Q: The target is a helix-turn-helix protein from Xanthomonadaceae.

Target sequence: MANSHEPKRLNPQELSELHALPDDAVVTSIEAAAFLRLTPRTLAWTRSQRPESHPPHLVVGSRTIRYRMGDLRAHMKRRGADMEG

Starting binder: MKKIRVRMYNLDGSLAVEFEAIYDGKNGAFEAPDYLVMIKYDEESGYYNIEVVTDDDVDLLSDVILEDNVLKGRATRDGEEEVSYVVEIEIIEQ

A: The structures and the effect of every swap are inferred from computed predictions, not measured.

Q: True or false: Leu36Phe weakens the starting binder's hold on the target.

A: False; predicted binding barely shifts. On the binder's fourth strand, Leu36 rests against the target's helical residues Arg41, Ala44 and Trp45. Phenylalanine keeps those contacts and reaches target Ser48, but binder Tyr35 loses its backbone hydrogen bond to Arg41. The start remains the template, the best design so far, from which each mutant is made.

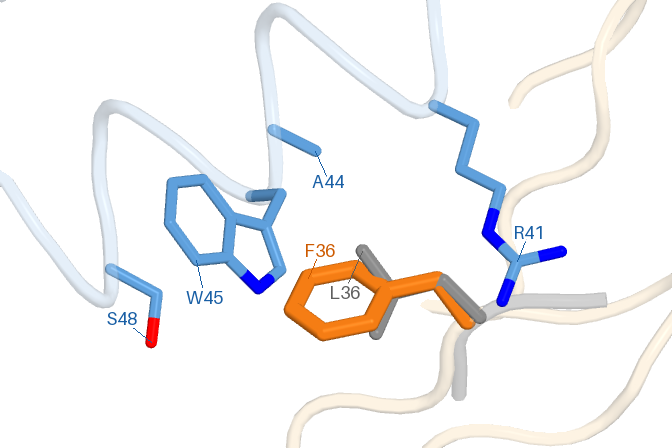
Leu36Phe beside target Arg41, Ala44, Trp45 and Ser48, with the old side chain gray, the new one orange and target residues blue. In every panel, a dashed line is a polar contact in that particular model; a bond that most other predictions lack is treated as absent in the text.

Q: What happens to affinity when Lys26Ser and Ala29Ser are introduced?

A: Predicted affinity falls. Binder Lys26 lies against target Gln49 and hydrogen-bonds to it through its backbone, while Ala29 grazes target Ser48 and Gln49. Serine may be too short to replace lysine's packing, but the mutant cannot be placed reliably, and neither swap is tested alone.

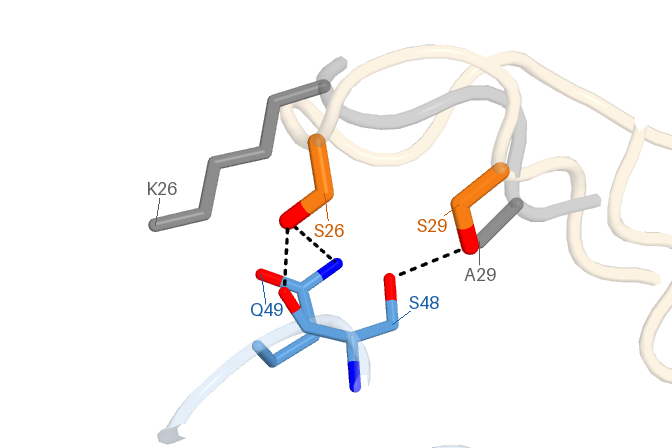
Lys26Ser and Ala29Ser near target Ser48 and Gln49.

Q: Can a mutant with Asn27Gln and Ala32Val out-bind the template?

A: No, it is predicted to fall far short. In the template, Asn27 hydrogen-bonds to the backbone of target Ser48, and Ala32's backbone bonds to target Arg41. A longer amide or a branched side chain could disturb these bonds, though the mutant's position is too uncertain to tell.

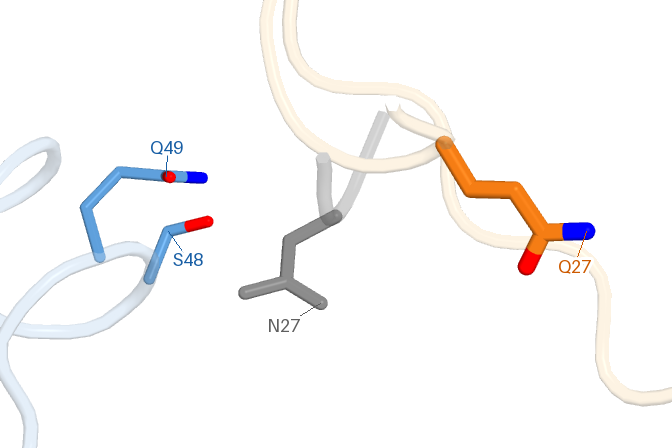
Asn27Gln near target Ser48 and Gln49.

Q: True or false: Ala29Lys with Asp56Glu makes a weaker binder.

A: True, much weaker in the prediction. Binder Ala29 sits at the edge of target Ser48 and Gln49, and Asp56, in a binder loop, leans on target Pro7. Both replacements are longer, so crowding is possible, but there is no dependable bound arrangement to confirm it.

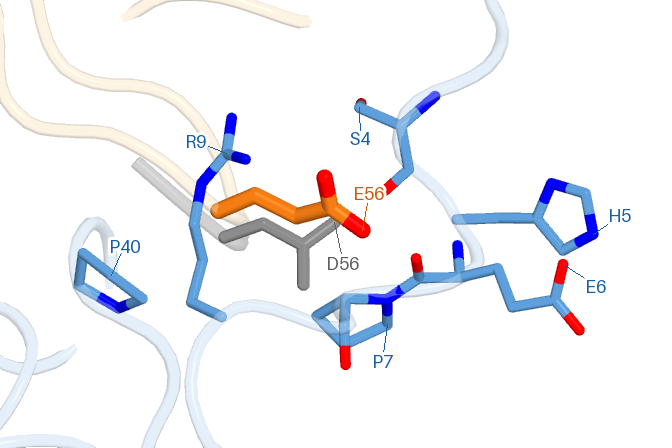
Asp56Glu with target residues including Pro7, Arg9 and Pro40.

Q: What do Asp24Leu and Ser84Leu do to affinity?

A: Computed affinity rises sharply, and this mutant becomes the template. The binder's loop residue Asp24 only brushes target Trp45 and Gln49, whereas leucine settles against Gln49. Position 84, on the binder's eighth strand, makes no lasting contact before or after. Target Arg41 also changes partners, gaining a salt bridge to binder Asp55 while losing one to Glu31 and hydrogen bonds to the Ala32 and Tyr35 backbones. Better packing at position 24 may contribute, but the gain belongs to the pair.

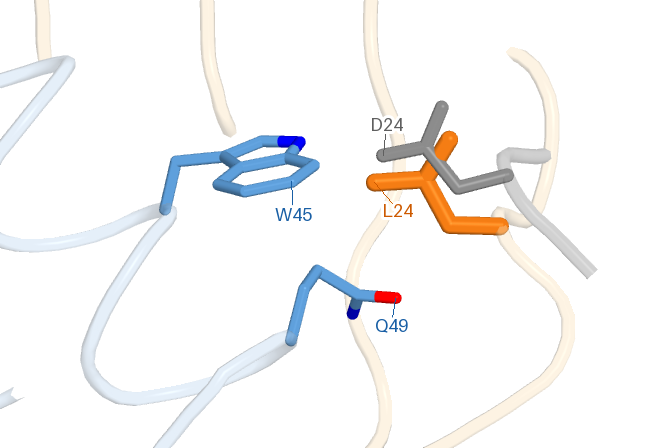
Asp24Leu beside target Trp45 and Gln49.

Q: Can the Asp56Tyr mutant out-bind this template?

A: No, the prediction is a tie. Tyrosine keeps the contact with target Pro7 but gives up the salt bridge that Asp56 now makes with target Arg9. The ring's broader surface may offset the lost charge. Asp56 stays.

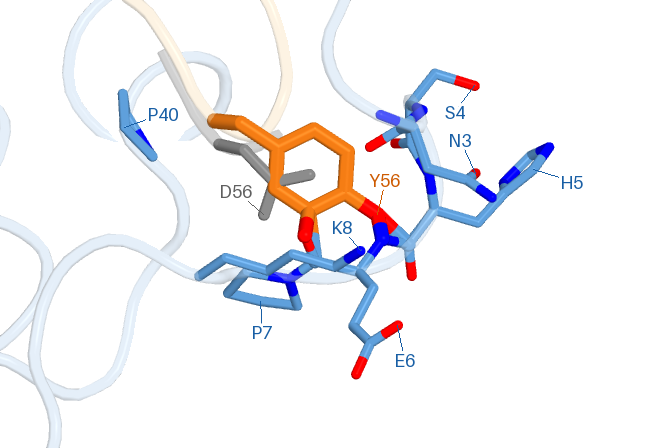
Asp56Tyr near the target's Asn3 to Lys8 stretch and Pro40.

Q: True or false: Ser45Gln weakens binding.

A: False; modelled binding hardly moves. Ser45, in a binder loop, has no consistent target contact, and glutamine just reaches target Ser62. Binder Tyr47 gains a hydrogen bond to Ser62 and contact with target Arg63, yet these bring no clear benefit, so the swap is dropped.

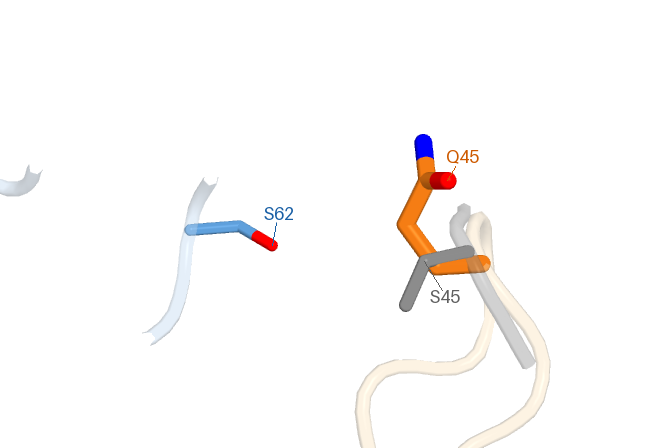
Ser45Gln near target Ser62.

Q: What happens to affinity with Met38Leu?

A: Predicted affinity rises, and Leu38 joins the template. On the binder's fourth strand, methionine presses against target Ala44 and Ser48, while leucine only skims these and Arg47. The lighter contacts don't explain the gain, though a shorter, less flexible side chain may fit more easily against the helix.

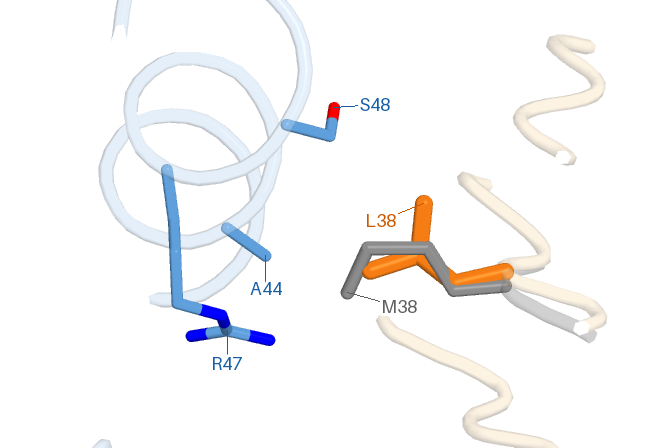
Met38Leu facing target Ala44, Arg47 and Ser48.

Q: With Leu38 in place, can Asp56Tyr beat the template?

A: No, the two are again predicted to tie. Tyrosine trades the salt bridge with target Arg9 for glancing contacts with target Ser4, Arg9, Ile30 and Pro40. That bridge appears replaceable, but the template keeps Asp56.

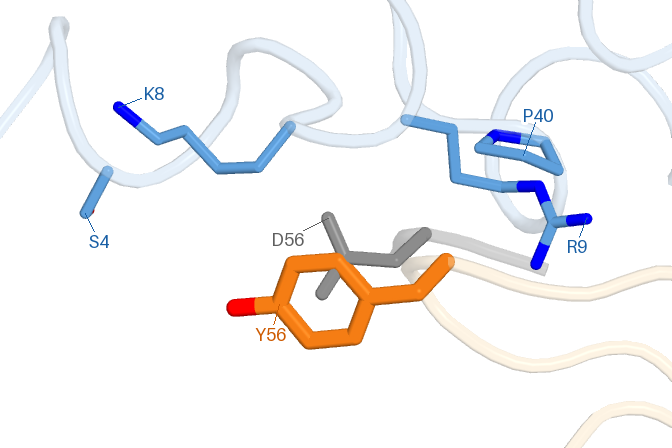
Asp56Tyr among target Ser4, Lys8, Arg9 and Pro40.

Q: True or false: Asp55Tyr makes a weaker binder.

A: True, and the predicted loss is large. In the binder loop, Asp55 touches target Thr39 and forms a salt bridge with Arg41. Tyrosine touches both but cannot pair with the charge. Arg41 turns to binder Glu31, losing its hydrogen bond to Pro33's backbone and its contact with Leu36, and binder Asp56 loses its bridge to target Arg9. Asp55 seems to hold Arg41 where several binder residues can engage it.

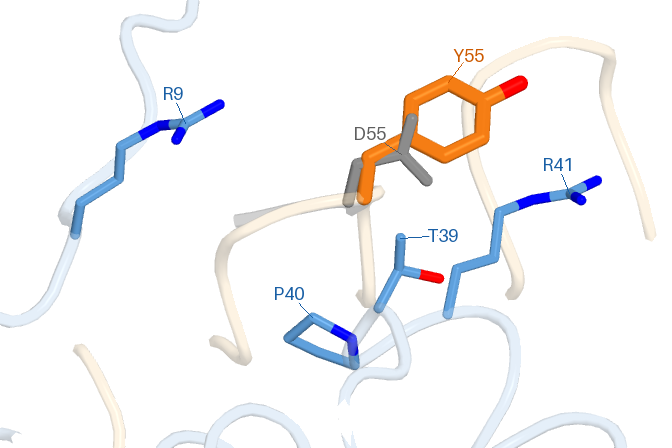
Asp55Tyr with target Arg9, Thr39, Pro40 and Arg41.

Q: How does affinity respond to Asp55Arg together with Asp56Leu?

A: It drops steeply in the prediction. Arg55 still meets target Thr39, and Leu56 lies against target Pro7 and Arg9, but both aspartates' salt bridges are gone. Target Arg41 again leaves binder Pro33 and Leu36 for Glu31. The resemblance to Asp55Tyr points toward position 55, although Leu56 may contribute.

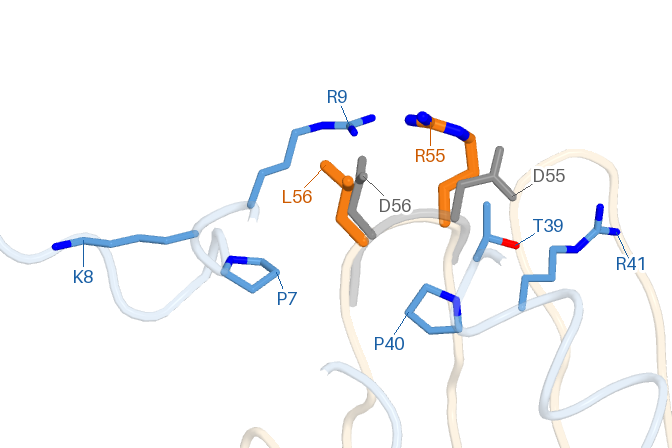
Asp55Arg and Asp56Leu with target residues including Pro7, Arg9, Thr39 and Arg41.

Q: Can Leu24Asp plus Lys26Pro out-bind the template?

A: No, expected binding is far weaker, and no trustworthy placement emerges. Binder Leu24 and Lys26 both rest on target Gln49, with Lys26 also hydrogen-bonding to it. Aspartate removes nonpolar surface, while proline restricts the loop and cannot donate a hydrogen bond, so either could be responsible.

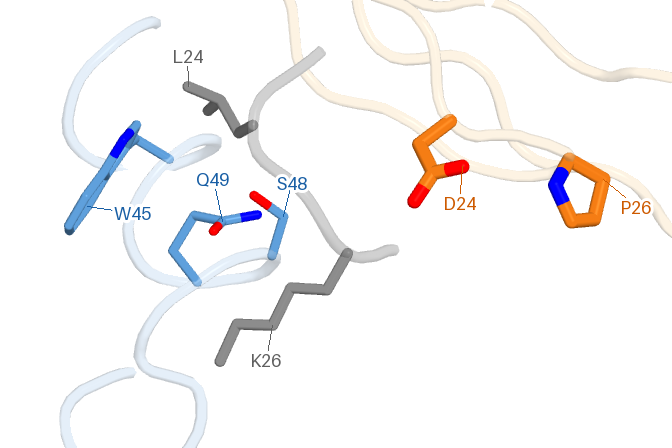
Leu24Asp and Lys26Pro, laid onto the template's pose, near target Trp45, Ser48 and Gln49.

Q: True or false: Leu24Asp paired with Asn49Asp weakens binding.

A: True, modelled binding weakens. Binder position 24 exchanges packing against target Gln49 for a hydrogen bond to Trp45. Position 49, on the binder's fifth strand, touches target Arg63 either way. Target Arg41 leaves binder Asp55 and returns to Glu31 and Tyr35's backbone. This partly reverses the shift that accompanies Leu24, suggesting that the leucine matters, though its effect is not isolated.

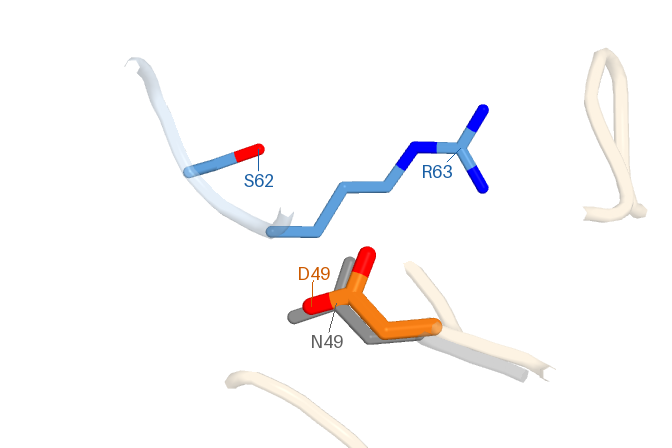
Asn49Asp beside target Ser62 and Arg63.

Q: What happens to affinity with Glu31Arg and Leu61Tyr?

A: Computed affinity falls a long way. Binder position 31 only grazes target Trp45 with either residue. On the binder's sixth strand, Leu61's backbone hydrogen-bonds to target Arg63, while tyrosine has no stable contact. That loss could matter, as could adding positive charge opposite an arginine-rich surface.

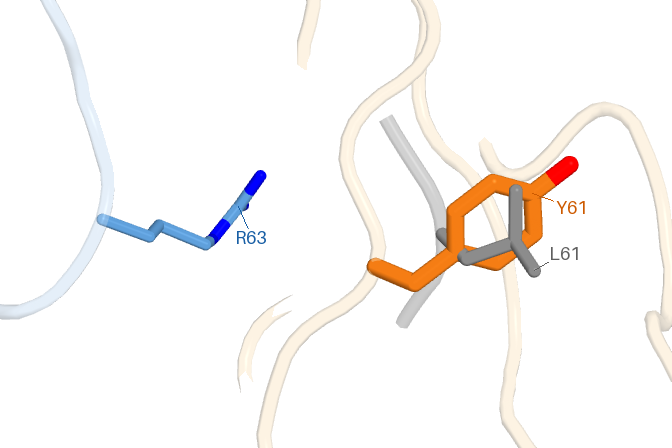
Leu61Tyr near target Arg63.

Q: Can the mutant carrying Pro33Trp and Gly79Phe beat the template?

A: No, it is predicted to bind much more weakly. Trp33 keeps the backbone hydrogen bond to target Arg41. Gly79 lightly touches target Arg66, whereas phenylalanine sits against target Thr28, and binder Val58 loses contact with target Ile30. Proline and glycine often shape loops, so bulky rings may distort these two.

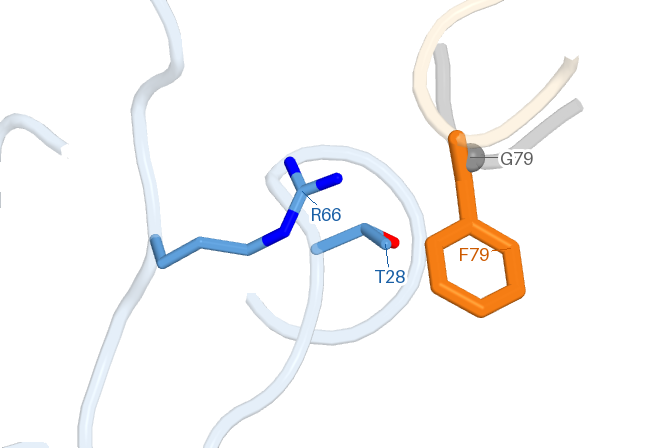
Gly79Phe near target Thr28 and Arg66.

Q: True or false: Lys40Glu makes a weaker binder.

A: False, it is predicted to bind more strongly, and it becomes the template. Lys40, on the binder's fourth strand, has no persistent target contact. Glutamate lies against target Arg63 and forms a salt bridge, plausibly turning repulsion into attraction.

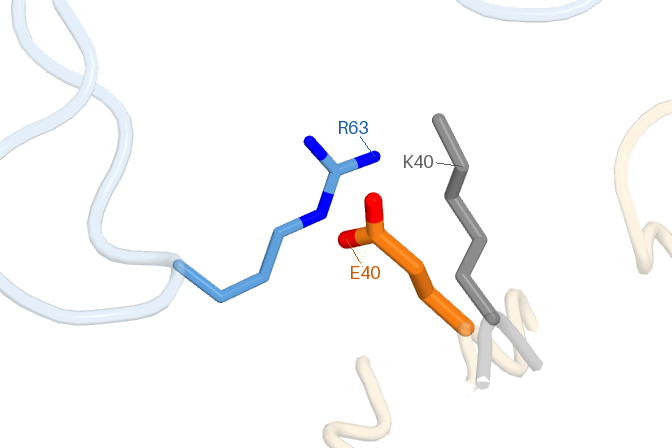
Lys40Glu beside target Arg63.

Q: Which design comes out best overall?

A: The one carrying Asp24Leu, Met38Leu, Lys40Glu and Ser84Leu. It is predicted to bind far better than the start, with a confidently modelled interface.

Its sequence: MKKIRVRMYNLDGSLAVEFEAIYLGKNGAFEAPDYLVLIEYDEESGYYNIEVVTDDDVDLLSDVILEDNVLKGRATRDGEEEVLYVVEIEIIEQ

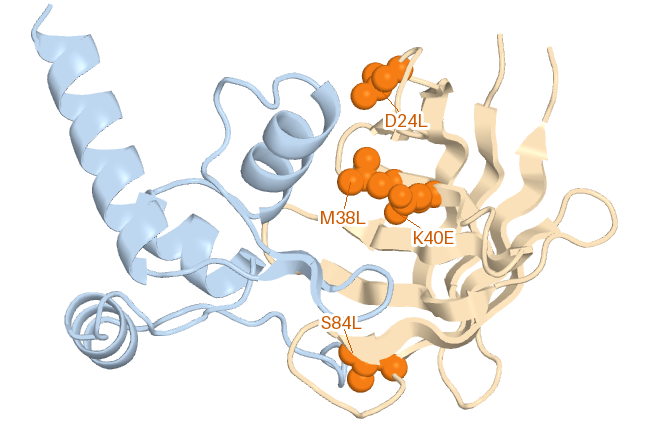
The whole complex, with the target pale blue, the binder pale orange and side chains that differ from the start as orange spheres.

Q: What does this target want from a binder?

A: The predictions favor nonpolar side chains along the target helix from Pro40 to Gln49, supplied by binder Leu24, Leu36, Leu38 and Val53. Around them, they favor acids facing the target's basic residues: Asp55 with Arg41, Glu40 with Arg63, Glu51 with Arg47, Asp78 with Arg66 and Glu80 with Lys8. Only the first two pairings are tested by single swaps.

The backbones of binder Pro33 and Thr54 also hold target Arg41, while binder Lys26 and Asn27 engage target Gln49 and Ser48. In this design, binder Arg77 and Leu84 reach target His5 as well.

Binder positions 36 and 56 tolerate the aromatic rings tried, without predicted gain. The clearest thing to avoid is losing the acid at binder position 55. Less certainly, since the swaps come in pairs, the predictions also disfavor restoring Asp24 or disturbing the binder loops at Lys26, Asn27, Pro33 and Gly79.